Single-residue edits to an antibody Fv against 8-oxo-dGTP diphosphatase

The target is 8-oxo-dGTP diphosphatase from Alphaproteobacteria, and the binder is an antibody Fv, its two chains marked H: and L: and each numbered sequentially.

Target sequence: MVQKQIAAGIILHAGKILIGQRKKGKDLEFLWELPGGKLEQGETLQDCLKRELMEEMGLEVKVGSLFMQKAYDYDFGSFVINAFFAETKSFDIPKICEHEQVLWVYPKELLKYEFSPADVPIIKAYINSLEA

Starting design, heavy then light variable domain: VH: DVQLQESGPSLVKPSQTLSLTCSVTGDSVRLQIWSWIRKFPGNRLEYMGYVASDGTTEYNPSLKSRISITRDTSKNQYYLDLNSVTTEDTATYYCANYGLRYWGQGTLVTVSA VL: DIVLTQSPATLSVTPGNSVSLSCRASQSVYTGLHWYQQKSHESPRLLIKAADLRMSGIPSRFSGSGSGTDFTLSINSVETEDFGMYFCQQSWDNPYTFGGGTKLEIK

Structure prediction before any mutation:
Amino acid sequence: MVQKQIAAGIILHAGKILIGQRKKGKDLEFLWELPGGKLEQGETLQDCLKRELMEEMGLEVKVGSLFMQKAYDYDFGSFVINAFFAETKSFDIPKICEHEQVLWVYPKELLKYEFSPADVPIIKAYINSLEA
Amino acid sequence: DVQLQESGPSLVKPSQTLSLTCSVTGDSVRLQIWSWIRKFPGNRLEYMGYVASDGTTEYNPSLKSRISITRDTSKNQYYLDLNSVTTEDTATYYCANYGLRYWGQGTLVTVSA
Amino acid sequence: DIVLTQSPATLSVTPGNSVSLSCRASQSVYTGLHWYQQKSHESPRLLIKAADLRMSGIPSRFSGSGSGTDFTLSINSVETEDFGMYFCQQSWDNPYTFGGGTKLEIK
Repeated sequence: MVQKQIAAGIILHAGKILIGQRKKGKDLEFLWELPGGKLEQGETLQDCLKRELMEEMGLEVKVGSLFMQKAYDYDFGSFVINAFFAETKSFDIPKICEHEQVLWVYPKELLKYEFSPADVPIIKAYINSLEA
Repeated sequence: DVQLQESGPSLVKPSQTLSLTCSVTGDSVRLQIWSWIRKFPGNRLEYMGYVASDGTTEYNPSLKSRISITRDTSKNQYYLDLNSVTTEDTATYYCANYGLRYWGQGTLVTVSA
Repeated sequence: DIVLTQSPATLSVTPGNSVSLSCRASQSVYTGLHWYQQKSHESPRLLIKAADLRMSGIPSRFSGSGSGTDFTLSINSVETEDFGMYFCQQSWDNPYTFGGGTKLEIK
């Protein structure tokens, strides 16, 4: 059994959060997600997030604290999403390699987007955390 | 353009299984998330549940012991099975996408002896 | 379950006048509240998503507002094709639930 580790970013700039739309032809096509990717051998989850964002978007981020860890267990295996806060210096997105599109949105607008079911609990927990 | 069409029996006897098919064109059953909703006499709508692209399901807790939503990606169809029906299950049944933007026309199912 | 209470149950209006339909949730659903129109013998039609996002193809006379527990659907200058049932629906908590509806009818 293989448990996959995924690093995902709650990526912030100027009060907005970055979200990505899954490409046509992929599972859950056109649904929205937190950007990130799978952990590779020999790196930390924070390094994974930095690497994935640079590869996918040309985006340099400062990775902050872990916000939430959510495990998913299936017959064929399991995976864990590790959602980290991260910050950018600007809204600039130099390239978009893995998503149909990406958007900067205010948190109050997040529920206008349909998220992949695995991301929904993380999105809702984030929205709820801002009501404190 | 996404289109959904329900099909199945219009009359089911109490204690039997209500089985419906949703045929989808213009989108992929394999790649998306698909829902069932029903409308009772008296205009009460009930969300029944969904099946996701990875095969996972989420059901309304009130139906959890009786409901099954499955799919056949080779036919681009998904299905509702509702076990042990009673007259209280008489309703118009709709298939719809996850966001409830695209709906079938609905099919009335009457549960009667 | 989150209970959505719609008021009034029936709203009689002369075409050309404006109306507001209310939906109150038993607990906060943030902006996870959606509005549907259903005419006789038709399927529900999504009008407004996430409290205030008007869907493509929906006339600009429809608008939504609110957050938390109190939501409003406004129809500015009602037209004859607008008569029918209106439902709110929340997607914040499982199970998703619908309101009991408001019937909009000609006065």

Nothing here was measured in a binding experiment; the structures and the effects of the edits alike are computed by a structure prediction model.

The first trial makes the edit L:Ser91→Asp, in the third light-chain loop (CDR-L3). In the starting design, which serves as the first reference, the backbone of L:Ser91 hydrogen-bonds to target Lys124, on a helix. Upon L:Ser91→Asp, the complex with the target is predicted to form more readily, and the edited design becomes the reference. The listed contact does not change: the backbone of L:Asp91 still bonds to Lys124. A likely reason is the new negative charge in the neighbourhood of a positive lysine, although no direct side-chain contact is seen to confirm it.

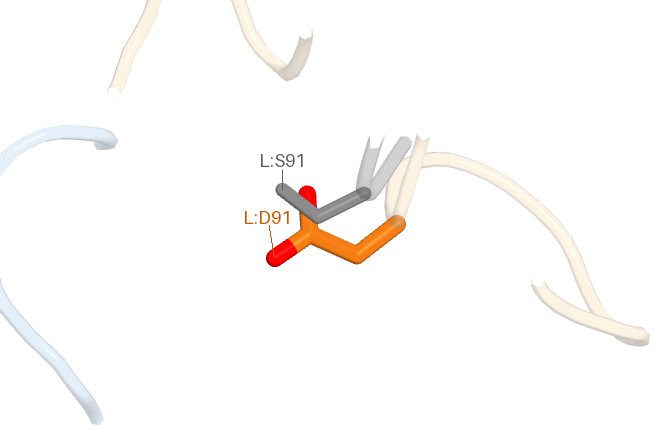
L:Ser91→Asp in close-up, with the old side chain in gray and the new one in orange; no target residue lies close enough to be drawn. Here and below, any dashes link polar atoms that lie close in one sampled model; a bond that most other predictions lack is treated as absent in the text.

The next trial tests L:Leu53→Phe in CDR-L2. L:Leu53 rests against target Lys112, on a helix, where a medium-sized greasy side chain can lie along the carbon chain of the lysine. For L:Leu53→Phe, the model expects binding to fall, and the reference is kept. L:Phe53 holds no steady contact with the target, while elsewhere H:Arg30 gains a salt bridge with target Asp27. That gain evidently does not make up the difference; the larger, rigid ring probably fits less well beside Lys112 than leucine does.

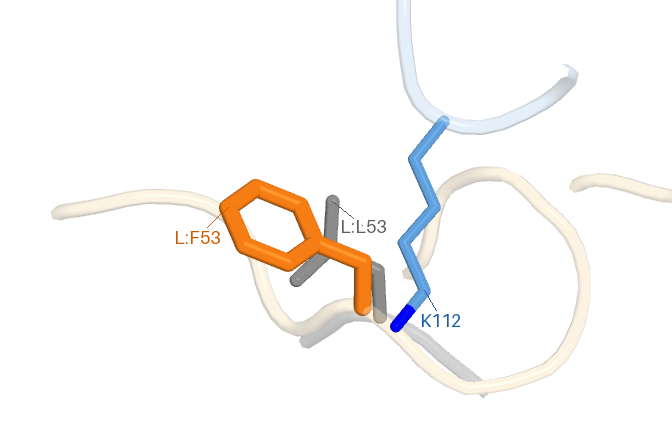
L:Leu53→Phe in close-up, with target Lys112.

The trial after that is L:Trp92→Glu, again in CDR-L3. In the reference, the broad ring of L:Trp92 lies against target Leu111, Lys124 and Ile127, and its backbone hydrogen-bonds to Lys124. Put simply, L:Trp92→Glu is predicted to make this binder stick to the target much less tightly, and the reference stands. The model finds no placement of the variant that it trusts, so no new contacts can be read. The loss of a large aromatic surface from a partly greasy patch is the probable cause; the attraction between glutamate and lysine does not appear to replace it.

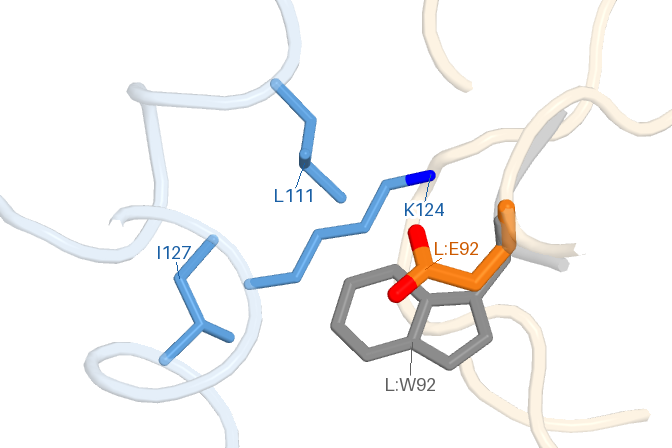
L:Trp92→Glu in close-up, the variant laid onto the earlier design's pose, with target Leu111, Lys124 and Ile127.

Attention moves to the third heavy-chain loop (CDR-H3) with H:Gly99→Gln. H:Gly99 has no side chain and makes only a slight contact with target Glu114, in a loop. The predicted call for H:Gly99→Gln is that it strongly reduces binding, so the reference is unchanged. The new glutamine does lie against Glu114, so the contacts alone do not explain the loss. Perhaps there is too little room here for a long side chain.

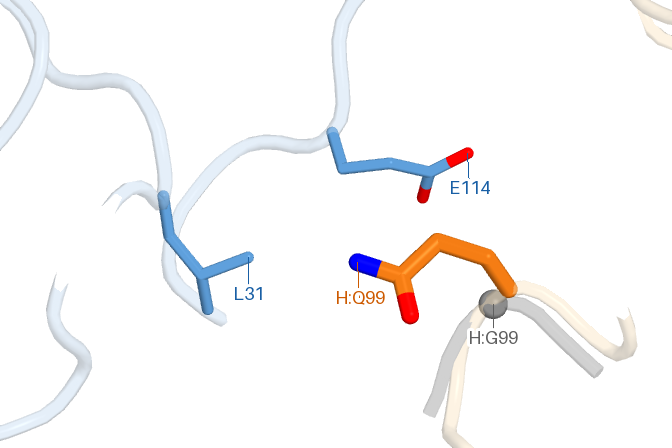
H:Gly99→Gln in close-up, with target Leu31 and Glu114.

H:Gln32→Lys is the next edit, in CDR-H1. The side chain of H:Gln32 hydrogen-bonds to the backbone of target Glu29, in a loop, and leaves the acidic group of that residue unpaired with it. Upon H:Gln32→Lys, the complex is predicted to form more readily, and this design is the new reference. H:Lys32 lies against Glu29 and forms a salt bridge with it. The likely gain is the pairing of opposite charges, where glutamine could offer only a neutral polar group.

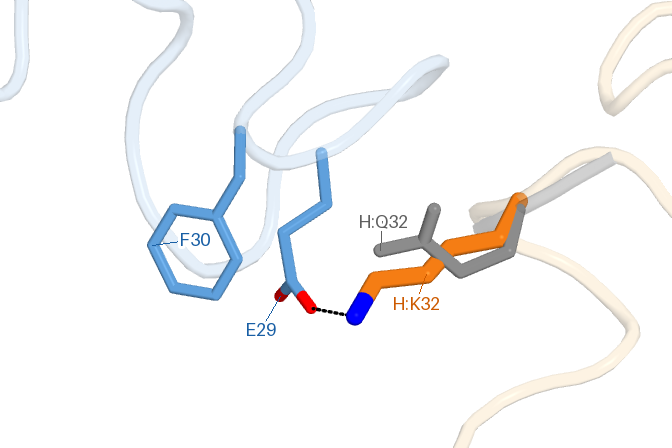
H:Gln32→Lys in close-up, with target Glu29 and Phe30.

In CDR-H2, the following trial makes the edit H:Thr56→Ile. H:Thr56 sits against target Tyr74, an aromatic residue on a strand. For H:Thr56→Ile, the model expects binding to rise, and the edit is carried forward into the reference. H:Ile56 keeps the contact with Tyr74 and adds one with target Phe76. Isoleucine is larger and greasier than threonine, which probably suits this aromatic pair better.

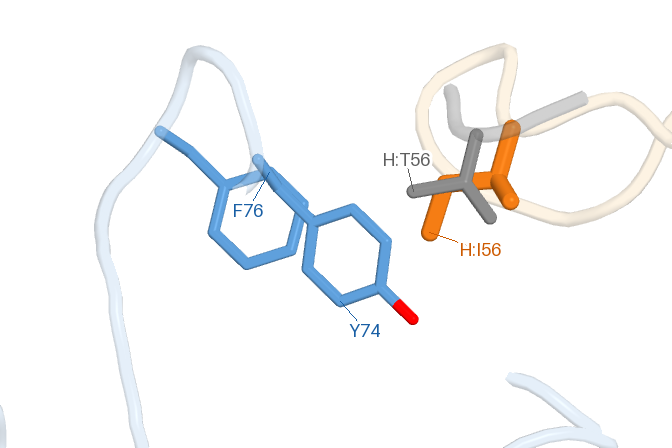
H:Thr56→Ile in close-up, with target Tyr74 and Phe76.

The next trial returns to CDR-H1 with H:Lys32→Trp. H:Lys32 is the residue that now pairs with target Glu29 through a salt bridge. Put simply, H:Lys32→Trp is predicted to make this binder stick to the target less tightly, and H:Lys32 remains in the reference. H:Trp32 still lies against Glu29 and hydrogen-bonds to it, but the salt bridge is gone. Around it, H:Arg30 loses its salt bridge with target Asp27, while H:Leu31 and H:Ser53 make new contacts with that same aspartate. The loss of positive charge facing an acidic loop is the likeliest reason.

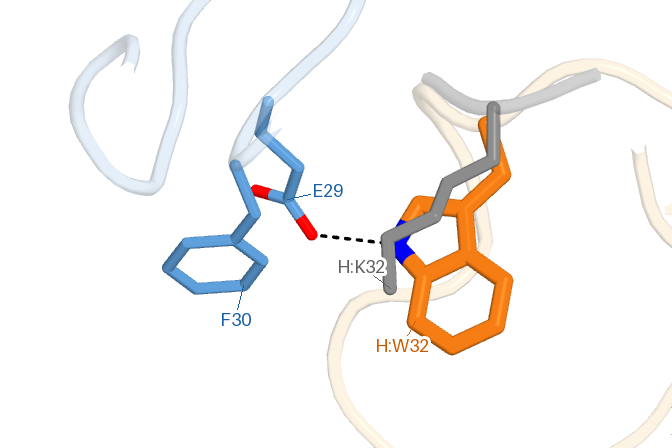
H:Lys32→Trp in close-up, with target Glu29 and Phe30.

L:Trp92→Gln is tried next, at a position already met in CDR-L3. The tryptophan still covers target Leu111, Lys124 and Ile127 and holds its backbone hydrogen bond to Lys124. The predicted call for L:Trp92→Gln is a large reduction in binding, and the reference is retained. Again the model offers no dependable placement, so the new contacts are unknown. Glutamine is neutral, so the charge of glutamate cannot be the whole explanation for the earlier loss here; the missing aromatic bulk is the simpler inference for both.

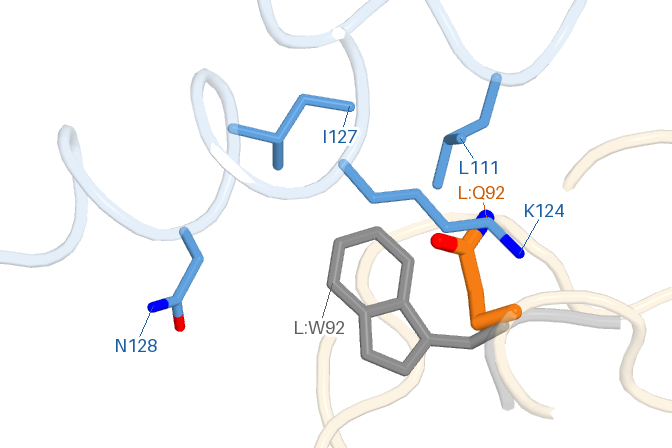
L:Trp92→Gln in close-up, the variant laid onto the earlier design's pose, with target Leu111, Lys124, Ile127 and Asn128.

The trial that follows makes the edit H:Leu31→Asp in CDR-H1. H:Leu31 lies against target Gly25 and Glu29, and its backbone hydrogen-bonds to the backbones of target Leu28 and Glu29. Upon H:Leu31→Asp, the complex is predicted to form far less readily, and the reference does not change. The backbone bonds survive, and H:Asp31 touches target Lys26, but it also sits close to Asp27 and Glu29, which carry the same negative charge. H:Arg30 loses its salt bridge with Asp27 as well. Repulsion between like charges is the probable cause.

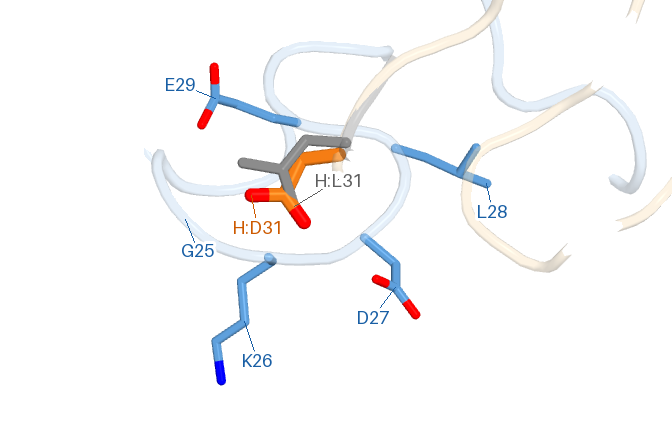
H:Leu31→Asp in close-up, with target Gly25, Lys26, Asp27, Leu28 and Glu29.

The same position is then given H:Leu31→Phe. The starting point is again leucine, with its contacts to target Gly25 and Glu29 and its backbone bonds to Leu28 and Glu29. For H:Leu31→Phe, the model expects binding to hold at about the same level, and leucine stays in the reference. H:Phe31 keeps all of these contacts and adds target Lys26; H:Lys32 now also touches target Phe30, while H:Arg30 loses its salt bridge with Asp27. Both side chains are greasy and uncharged, which may be why the site accepts either.

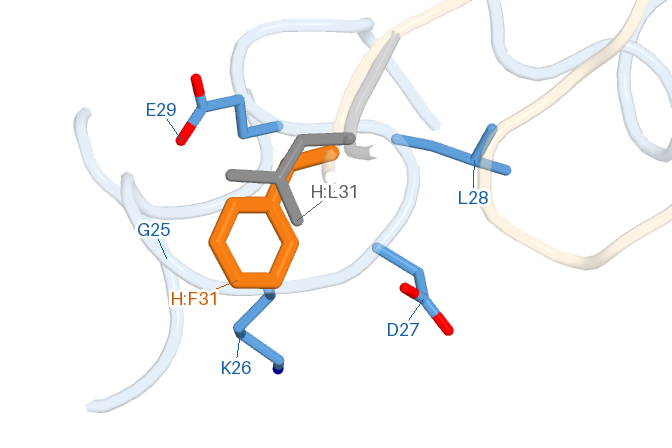
H:Leu31→Phe in close-up, with target Gly25, Lys26, Asp27, Leu28 and Glu29.

In CDR-L2, the next edit is L:Asp52→Ile. L:Asp52 forms a salt bridge with target Lys112. Put simply, L:Asp52→Ile is predicted to make this binder stick to the target much less tightly, and the aspartate remains in the reference. No trustworthy placement emerges, so the new contacts cannot be described. Isoleucine carries no charge and cannot pair with the lysine, which is the likely reason for the loss.

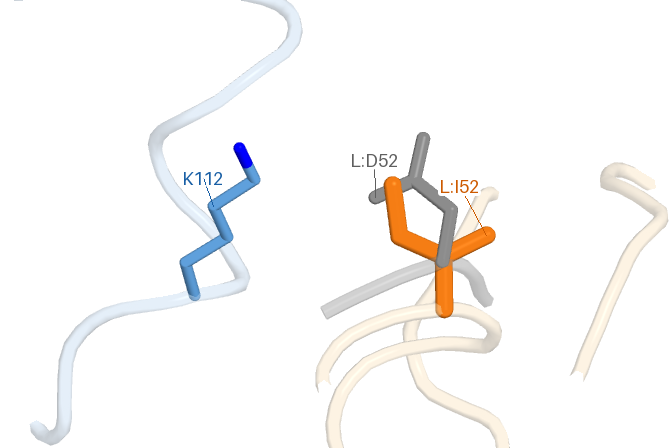
L:Asp52→Ile in close-up, with target Lys112.

L:Tyr30→Val comes next, in CDR-L1. L:Tyr30 lies against target Ile127, Asn128 and Glu131, near the end of the chain, and hydrogen-bonds to Asn128. The predicted call for L:Tyr30→Val is that it does next to nothing to binding, and the reference keeps its tyrosine. L:Val30 gives up those contacts and touches target Leu111 instead, while L:Trp92 picks up Asn128. These replacement contacts may offset what the smaller side chain loses.

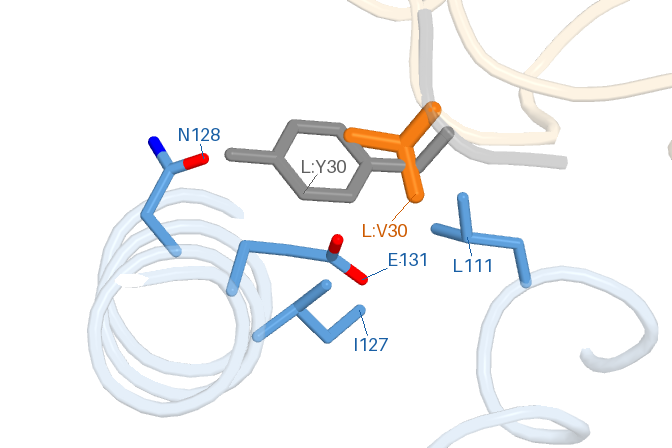
L:Tyr30→Val in close-up, with target Leu111, Ile127, Asn128 and Glu131.

The next trial is L:Asp93→Ser, in CDR-L3. L:Asp93 is at the margin of the interface, with only a faint contact to target Lys124. Upon L:Asp93→Ser, the complex is predicted to form about as readily as before, and the reference is unchanged. L:Ser93 has the same faint contact. The side chain is probably too peripheral for its charge to matter much.

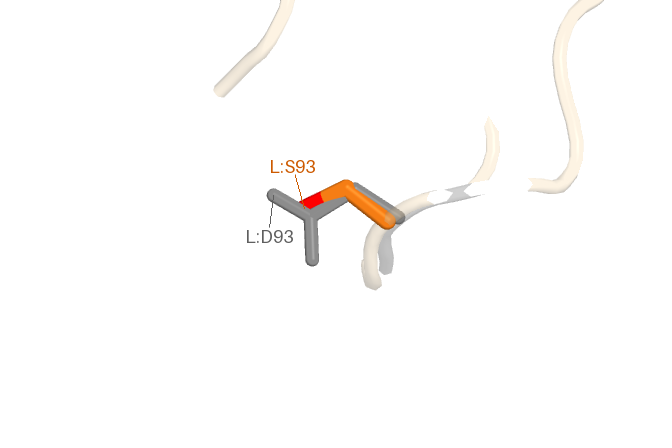
L:Asp93→Ser in close-up; no target residue lies close enough to be drawn.

The trial of L:Lys49→Tyr concerns a framework residue beside CDR-L2. L:Lys49 lies against target Lys112 and forms a salt bridge with target Glu114. For L:Lys49→Tyr, the model expects binding to fall sharply, and the lysine is kept. The variant has no reliable predicted placement, so its contacts are unknown. Tyrosine is neutral and cannot replace the salt bridge, which probably accounts for at least part of the loss.

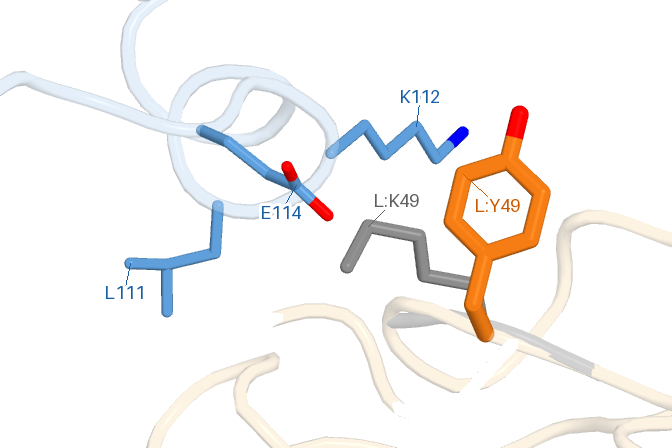
L:Lys49→Tyr in close-up, the variant laid onto the earlier design's pose, with target Leu111, Lys112 and Glu114.

The best design overall is the starting Fv with L:Ser91→Asp + H:Gln32→Lys + H:Thr56→Ile, and it is predicted to bind far better than the start.

Final design, heavy then light variable domain: VH: DVQLQESGPSLVKPSQTLSLTCSVTGDSVRLKIWSWIRKFPGNRLEYMGYVASDGITEYNPSLKSRISITRDTSKNQYYLDLNSVTTEDTATYYCANYGLRYWGQGTLVTVSA VL: DIVLTQSPATLSVTPGNSVSLSCRASQSVYTGLHWYQQKSHESPRLLIKAADLRMSGIPSRFSGSGSGTDFTLSINSVETEDFGMYFCQQDWDNPYTFGGGTKLEIK

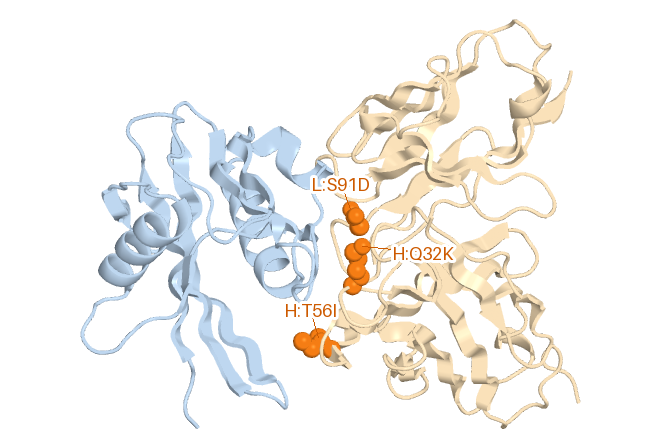
The whole final complex, with the target in pale blue, the binder in pale orange and the side chains that differ from the start as orange spheres.

Taken together, the predictions favor a binder that matches charge on this target and keeps greasy surface where the target is greasy. On the heavy chain, position 32 favors a lysine facing Glu29, over both glutamine and tryptophan. Position 31 accepts leucine or phenylalanine, but an acidic residue there is to be avoided, since Asp27 and Glu29 are near. Position 56 favors isoleucine over threonine against Tyr74 and Phe76, and position 99 is best left as glycine rather than glutamine. The salt bridge between H:Arg30 and Asp27 comes and goes without tracking the outcome, so it is a poor guide by itself.

On the light chain, position 92 calls for tryptophan against Leu111, Lys124 and Ile127; neither polar substitute is tolerated. L:Asp52 and L:Lys49 should keep their charges, opposite to those of Lys112 and Glu114, and L:Leu53 is preferred to the bulkier phenylalanine. Aspartate is favored over serine at position 91, though the contacts leave the reason uncertain. Positions 30 and 93 tolerate the changes tried, and so leave some freedom for other needs of the design.